A helical minibinder against a Nitrospira DUF5615 domain

The surface this binder covers on the DUF5615 domain-containing protein from Nitrospira is made of loops and the ends of neighboring helices. It is largely polar, with serines, acidic side chains and exposed backbone set among a few hydrophobic residues. The structures and binding effects described here all come from computation, and none is an experimental observation.

Target sequence: MKFLLDVCCSSHSLRRLLVECGHDVRLVSETDPRASDETVLAMAHEEGRVVITEDKDFGELIAVQRRPHSGIIRFLELSVSEQVTAMQEVLSHYRSELELRAVMVVTRGRIRVRPRT

Starting binder, 80 residues: QSELKELYSFAMTLYSEYMNISSFYSNTEEYLKIGRQFLTDAFNAIKKFKESGGKITPKETLNKFEDLHRDALREAKKAQ

In silico complex, binder last:
């Protein structure tokens, strides 16, 4: 699949996991580290990329402002190592939901999935 | 061995990136000391890994350093 890693989710360990699993990974930090969340969401959707972020503001962009997206994974209160473990769980057990471009909120021990409307 | 070289290289990469990020938005001696301490802890953990013949893993210490790096990226985003 194709991913766009927001600046705060562009750790070496998470990027390495995704690349080693054969995914196409882009980093916001390599394109424009000052990009607004609106710009990040638009870049991701244009290329059919799932956004990986910690930022709450993507929820408002899609739910309130109704902006188009190609999937969002938000990590909440997870260390980098916990994000890597959680991402392995998503790829192993939530792949179908991810391919349907769901919005996922991931906390320690829980993955909440909202279908794309 | 090549595994040890890769571990030291990774720790140095995290250090260099952390120091570069911190210098753009917060160049206080406190942040520089934090970076140096985490590098010291990483090198000590890799040394213990070597001396134990691989029994004492550096993984926890390197994970904490990676969290520091992520925290620096978060602070840089706020400063924009």
């Amino acid at each position: 699949m194709k991913f766009l890693l927001d600046v705060c989710c562009s750790s070496h360990s998470l990027r390495r996991l995704l690349v080693e699993c054969g995914h196409d990974v882009r980093l916001v930090s390599e394109t424009d580290p000052r990009a607004s969340d609106e710009t990040v969401l638009a870049m991701a959707h244009e290329e059919g990329r799932v956004v990986i972020t910690e930022d709450k503001d993507f929820g408002e962009l899609i739910a309130v402002q109704r902006r188009p997206h190609s999937g969002i994974i938000r990590f909440l209160e997870l260390s980098v190592s916990e994000q890597v473990t959680a991402m392995q769980e998503v790829l192993s057990h939530y792949r179908s939901e991810l391919e349907l471009r769901a919005v996922m909120v991931v906390t320690r021990g829980r993955i909440r999935v909202r279908p794309r409307t | 061995q090549s595994e040890l070289k890769e571990l030291y290289s990774f720790a140095m990469t995290l250090y260099s990136e952390y120091m570069n990020i911190s210098s753009f938005y917060s160049n206080t001696e406190e942040y520089l000391k934090i970076g140096r301490q985490f590098l010291t802890d990483a090198f000590n953990a890799i040394k213990k890994f070597k001396e134990s013949g691989g029994k004492i893993t550096p993984k926890e210490t390197l994970n904490k350093f990676e969290d520091l790096h992520r925290d620096a990226l978060r602070e840089a985003k706020k400063a924009q």

The starting binder meets the target with two helices. On helix 1, binder F10 and E17 lie against target H12. On helix 3, binder E66 and D67 hydrogen-bond to the target's backbone, L73 rests on target V7, and R70, R74 and K77 pair with the target's acidic residues. Each mutant is built from, and compared with, the best design so far, called the reference. Edits always name binder positions.

With E17N, predicted binding is reduced. In the reference, this helix 1 glutamate both lies against target H12 and hydrogen-bonds to it. Asparagine can also form hydrogen bonds, but it is shorter and uncharged, so it may reach or hold the histidine less well. The mutant has no reliable modelled pose in which to check this, and the edit is dropped.

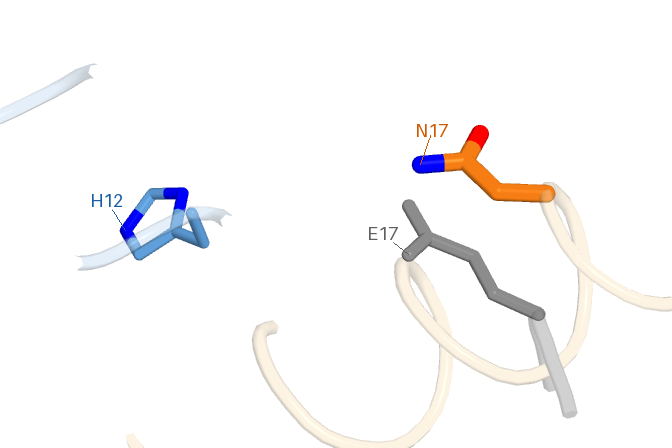
Binder edit E17N beside target H12, with the old side chain in gray, the new one in orange and target residues in blue. Each close-up shows one of several predicted models, with close polar atoms joined by dashes; the text follows the consensus of the predictions, so the two can differ.

F24H, farther along helix 1, gives lower predicted affinity. The phenylalanine makes no consistent contact with the target, and the histidine mutant cannot be placed with confidence. The contacts do not explain the loss, and the reference stays as it is.

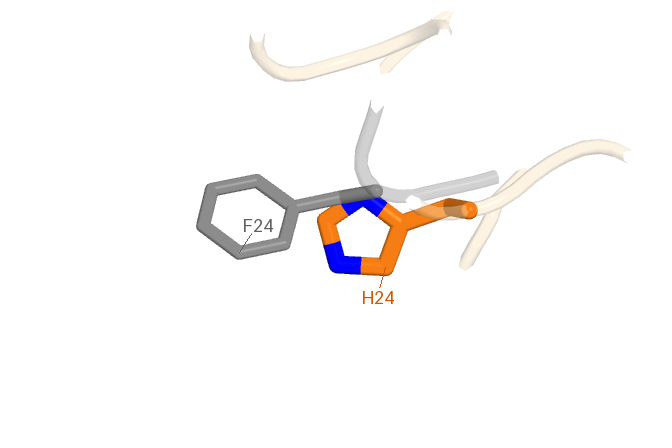
F24H overlaid on the reference pose, with no target residue near enough to be drawn.

The mutant combining F10Y and R74L has much lower predicted affinity. Binder F10 sits against target H12, while R74 on helix 3 forms a salt bridge with target E54. Tyrosine adds a hydroxyl to the first contact and leucine removes the charge from the second. The binding position becomes uncertain, and this pair alone cannot show which edit is responsible. Neither is kept.

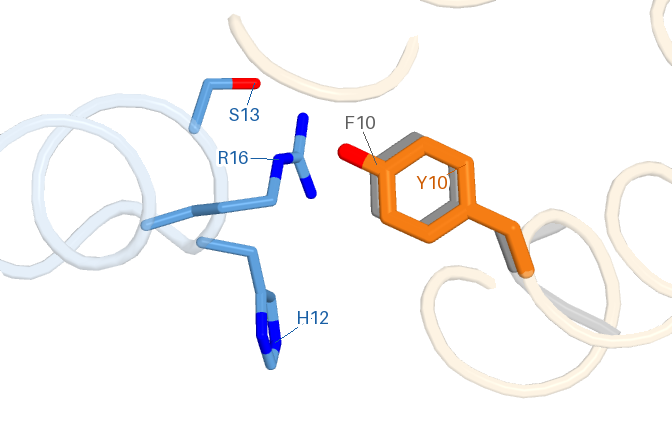
F10Y overlaid on the reference pose, near target H12, S13 and R16.

D67R sharply reduces predicted binding. The helix 3 aspartate touches target S79 and hydrogen-bonds to the backbone of target V80. A short carboxylate is well suited to accepting a bond from a backbone NH, whereas arginine is a long, positive donor. That mismatch is a likely reason the model finds no dependable pose, and D67 stays.

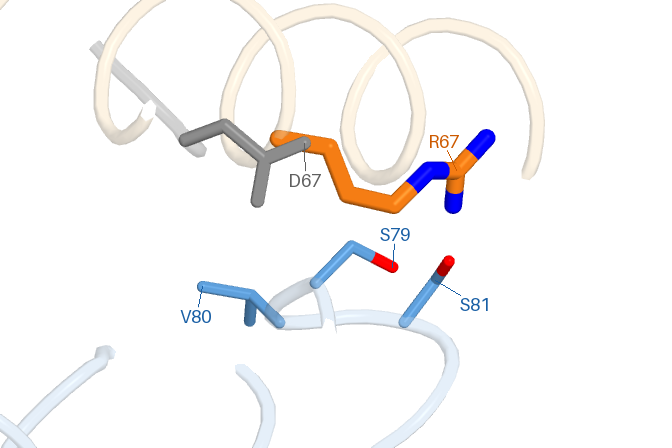
D67R overlaid on the reference pose, by target S79, V80 and S81.

When R74L is paired with K77Y, predicted affinity is far lower. In the reference, binder R74 pairs with target E54, and K77, a helical turn later, with target D37 and D55. Both replacements are neutral, so the acidic patch probably loses its charged partners at this end of helix 3. No clear docking emerges, the two effects cannot be separated, and both edits are discarded.

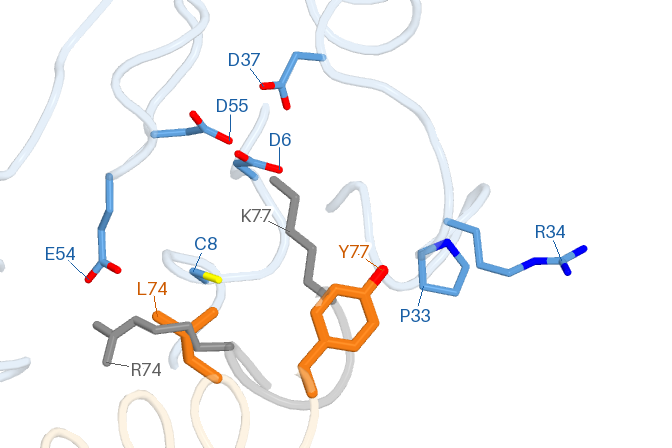
R74L and K77Y overlaid on the reference pose, among target residues including D37, E54 and D55.

E66F brings a large reduction in predicted binding. This helix 3 glutamate hydrogen-bonds to the backbone of target H12 and S13 and to the S13 side chain, and it lies against target S13 and V80. Backbone NH groups at the start of a helix often welcome a carboxylate. Phenylalanine might suit the valine but cannot make those hydrogen bonds, which may be why its pose is unresolved. The glutamate remains.

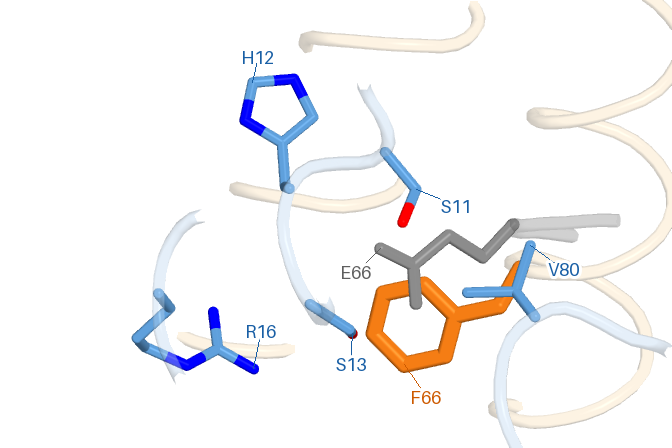
E66F overlaid on the reference pose, next to target H12, S13 and V80.

For E66K with Q80M, predicted affinity is much lower. Lysine puts a positive donor where binder E66 engages target H12 and S13. Binder Q80, the terminal residue, lies outside the helix and only grazes target R34. The charge reversal disturbs more and is the likelier cause, but the edits come together and the mutant has no trustworthy pose. Neither goes forward.

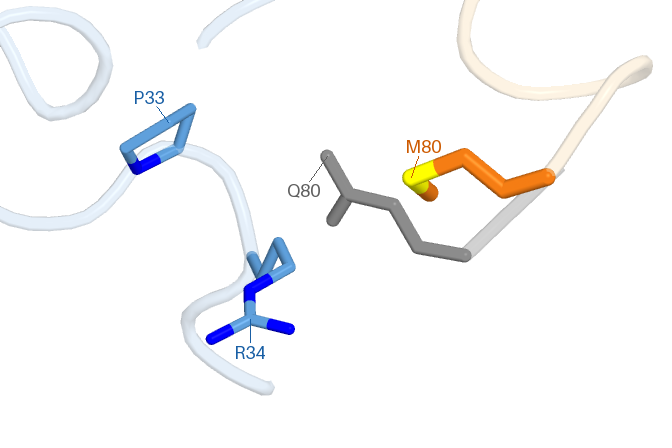
Q80M overlaid on the reference pose, near target P33 and R34.

E66S and D67E together reduce predicted binding greatly. The original pair bonds to the target's backbone, E66 at target H12 and S13 and D67 at target V80. Serine is polar but short and neutral, while glutamate keeps the aspartate's charge and adds a carbon. The placement is left in doubt, which suggests that these bonds need the right reach as well as polarity, though either edit could account for the loss. Both are set aside.

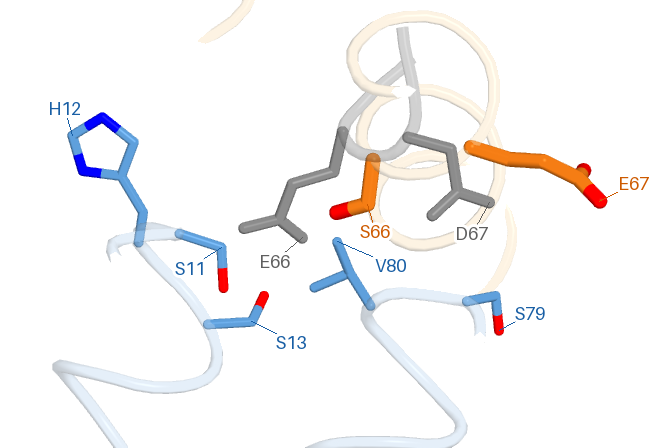
E66S and D67E overlaid on the reference pose, facing target H12, S13, S79 and V80.

Predicted affinity for R70S with K77N is lower. Binder R70, on helix 3, forms a salt bridge with target E54, hydrogen-bonds to the backbone of target L78 and leans on target V80. Serine is too short to span these partners, and asparagine lacks the charge that K77 offers target D37 and D55. Either change could matter, and the modelled complex is too uncertain to tell. The reference is retained.

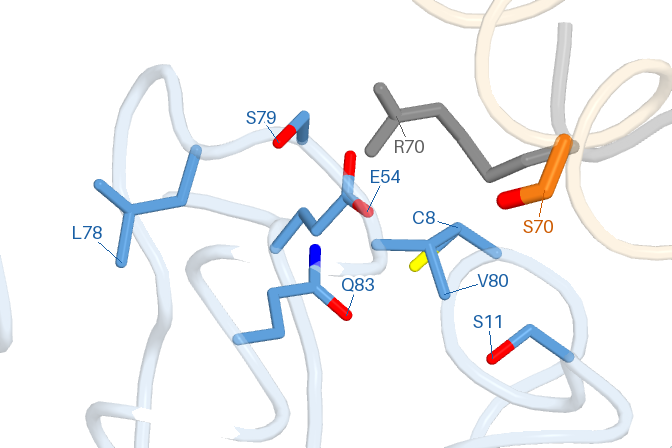
R70S with surrounding target residues including E54, L78 and V80.

F10Y on its own reduces predicted binding by a wide margin. The only change is a hydroxyl on the ring that rests against target H12, yet the binder no longer settles into a convincing pose. There may be no room or bonding partner for that group. This edit is enough to produce a loss like that of the earlier F10Y and R74L pair, so that pair says little about R74L. F10 stays.

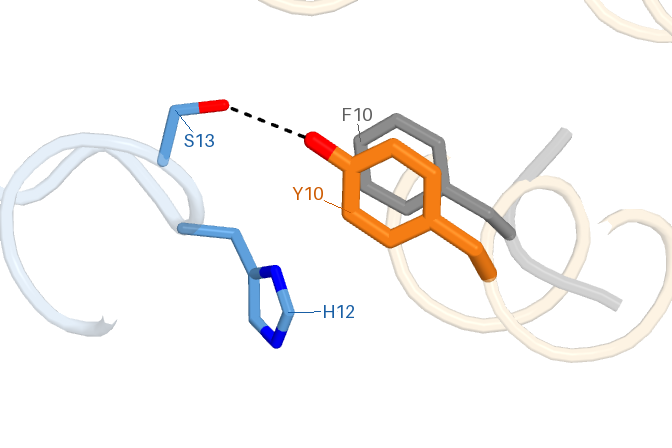
F10Y beside target H12 and S13.

R70E leaves predicted affinity far lower. A negative side chain now replaces the one that paired with target E54, and a carboxylate cannot donate a hydrogen bond to the backbone of target L78. No reliable pose is found. Repulsion on top of lost contacts would fit a larger drop than in the mutant carrying neutral R70S, although that mutant also has another edit. The arginine is kept.

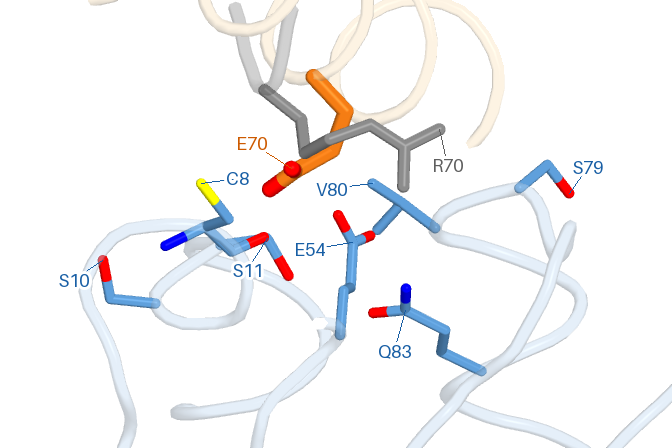
R70E overlaid on the reference pose, near target C8, E54, V80 and Q83.

With H69R, predicted binding is greatly improved. The helix 3 histidine has no lasting contact with the target, while the arginine lightly brushes target S10, S11 and H12. A longer, flexible donor may reach this polar stretch more easily, at no cost to an existing contact, but so light a touch does not fully explain the size of the gain. This mutant becomes the reference. In its model, binder K77 pairs with target D55 and no longer with target D37.

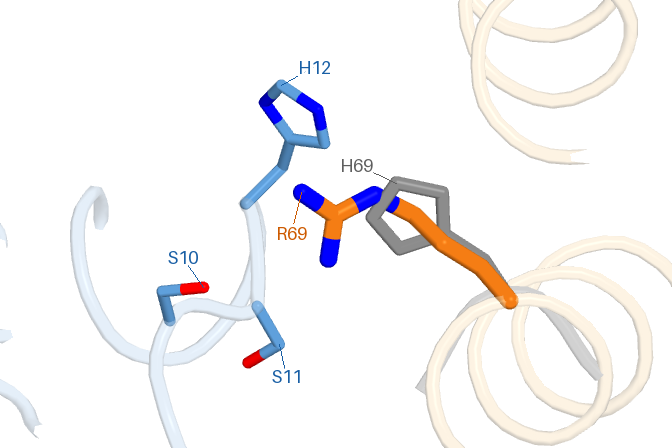
H69R alongside target S10, S11 and H12.

R74K, made on the new reference, gives much lower predicted affinity. Lysine preserves the positive charge that pairs with target E54, but the mutant's position on the target is poorly defined. Charge alone therefore seems insufficient: arginine reaches slightly farther, and its flat guanidinium group can engage both oxygens of a carboxylate. R74 is retained.

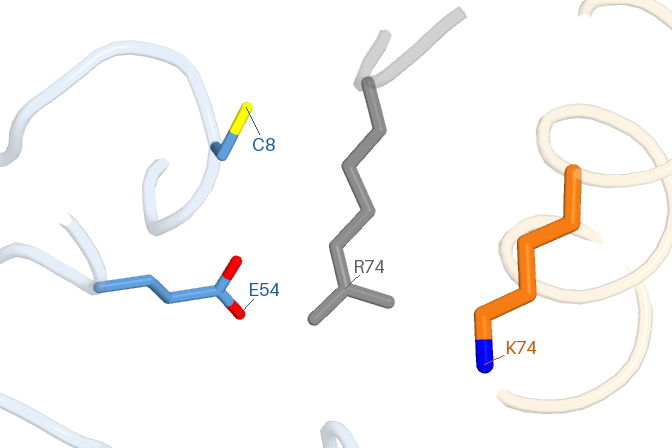
R74K overlaid on the reference pose, by target C8 and E54.

Combining R74G with K77R reduces predicted binding severely. Glycine removes the side chain that bridges to target E54 and also tends to weaken helices. Arginine at binder position 77 could in principle still pair with target D55, but there is no credible pose to confirm it. Since even lysine at position 74 brings a large loss, R74G may be enough to explain this one, and K77R cannot be judged separately. Both are dropped.

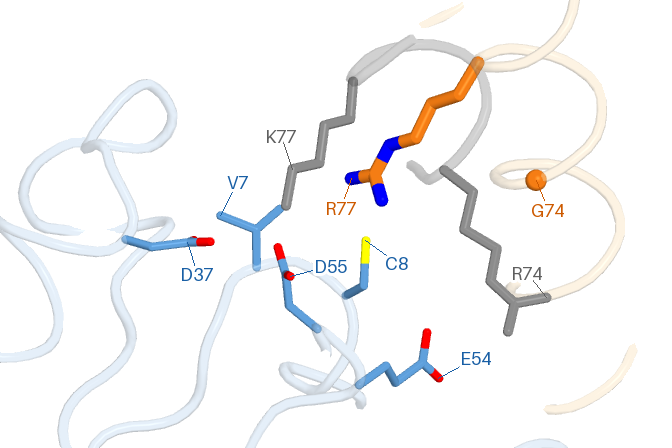
R74G and K77R overlaid on the reference pose, near target D37, E54 and D55.

Predicted affinity with K77E is far lower. The lysine forms a salt bridge with target D55, and glutamate would bring a negative charge to that acidic patch instead. Repulsion is a reasonable inference, though the docking is too doubtful to show it. K77 stays.

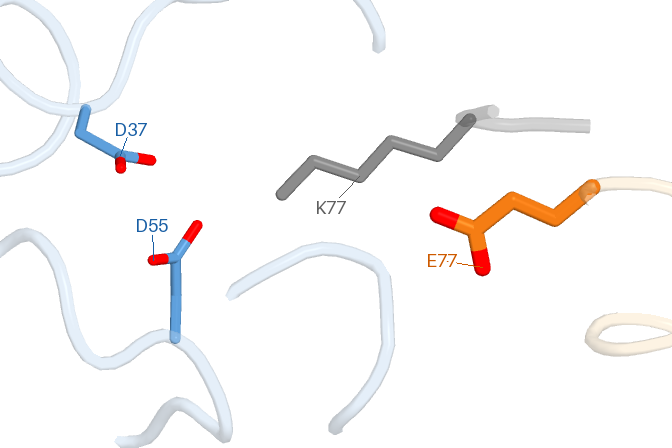
K77E overlaid on the reference pose, facing target D37 and D55.

E66R strongly reduces predicted binding. In this reference the glutamate still hydrogen-bonds to target H12 and S13 and lies against target V80. The arginine mutant, like those with phenylalanine, lysine or serine here, yields no well-defined complex. All of these lack the carboxylate, which points to a need for a negative hydrogen-bond acceptor. The edit is discarded.

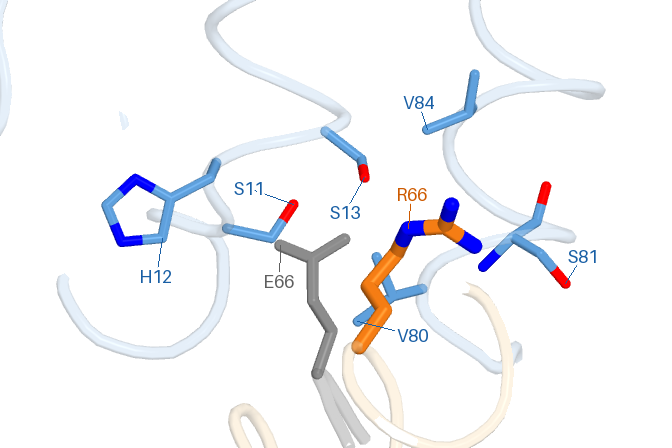
E66R overlaid on the reference pose, among target residues including H12, S13 and V80.

For F24H with N44A, predicted affinity is much higher. Binder H24 now rests against target P33 and R34, where phenylalanine had no regular contact. Position 44, on helix 2, makes no steady contact as either residue, so any effect of alanine is probably indirect, perhaps through its preference for helices. Elsewhere, binder I21 comes to lie on target S29, and R70 adds close packing with target E54. F24H alone lowered predicted affinity on the starting binder, so its value may depend on N44A or H69R, or N44A may supply the gain. Neither edit can be credited separately, and both are carried forward.

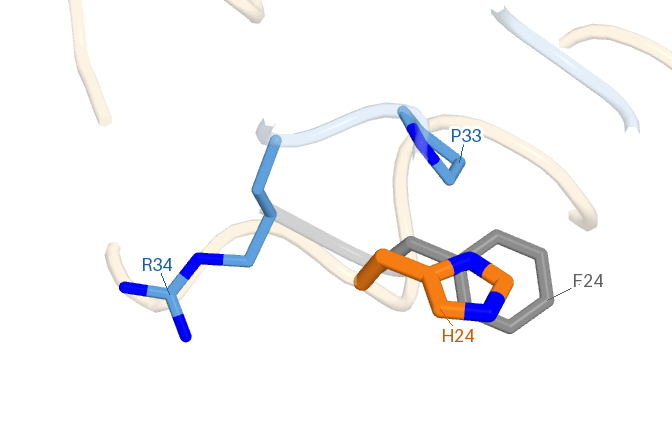
F24H near target P33 and R34, with the previous binder overlaid on the mutant's pose.

The best design overall carries F24H, N44A and H69R. Its predicted binding is greatly improved over the start, and its interface is modelled with confidence.

Final binder: QSELKELYSFAMTLYSEYMNISSHYSNTEEYLKIGRQFLTDAFAAIKKFKESGGKITPKETLNKFEDLRRDALREAKKAQ

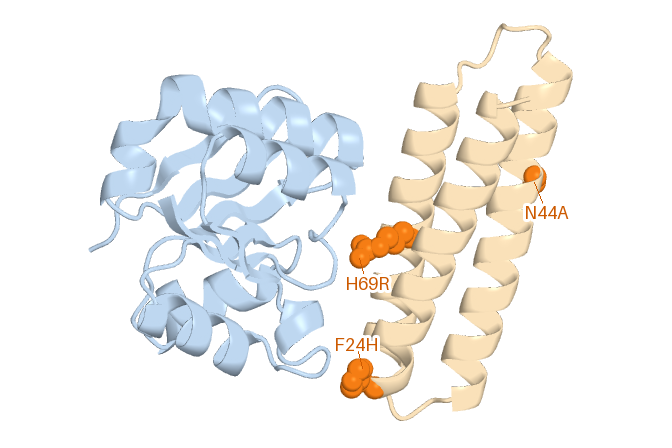
The whole final complex, with the target in pale blue, the binder in pale orange and the side chains that differ from the start as orange spheres.

The predictions favor a binder whose helix 3 carries acidic residues followed by basic ones. Binder position 66 favors glutamate for the backbone of target H12 and S13, and position 67 a short aspartate for the backbone of target V80. Arginines at 70 and 74 share target E54, with R70 also bonding to the backbone of target L78. Position 77 favors a positive side chain, with lysine pairing with target D6 in the final model, though its acidic partner varies between designs. Binder L73 covers target V7 but is untested. On helix 1, phenylalanine at 10 and glutamate at 17 are favored against target H12.

The predicted gains come from positions that begin with no steady contact. Binder R69 hydrogen-bonds to target S10 in the final model, although it sits near the like charge of target R15. Binder H24, together with A44 and R69, accompanies a longer footprint in which helix 1 reaches target S29, P33 and R34. The predictions argue against reversing the charge at binder positions 66, 67, 70 or 77, putting a hydrophobic ring at 66, or treating F10Y and R74K as safe because they look conservative.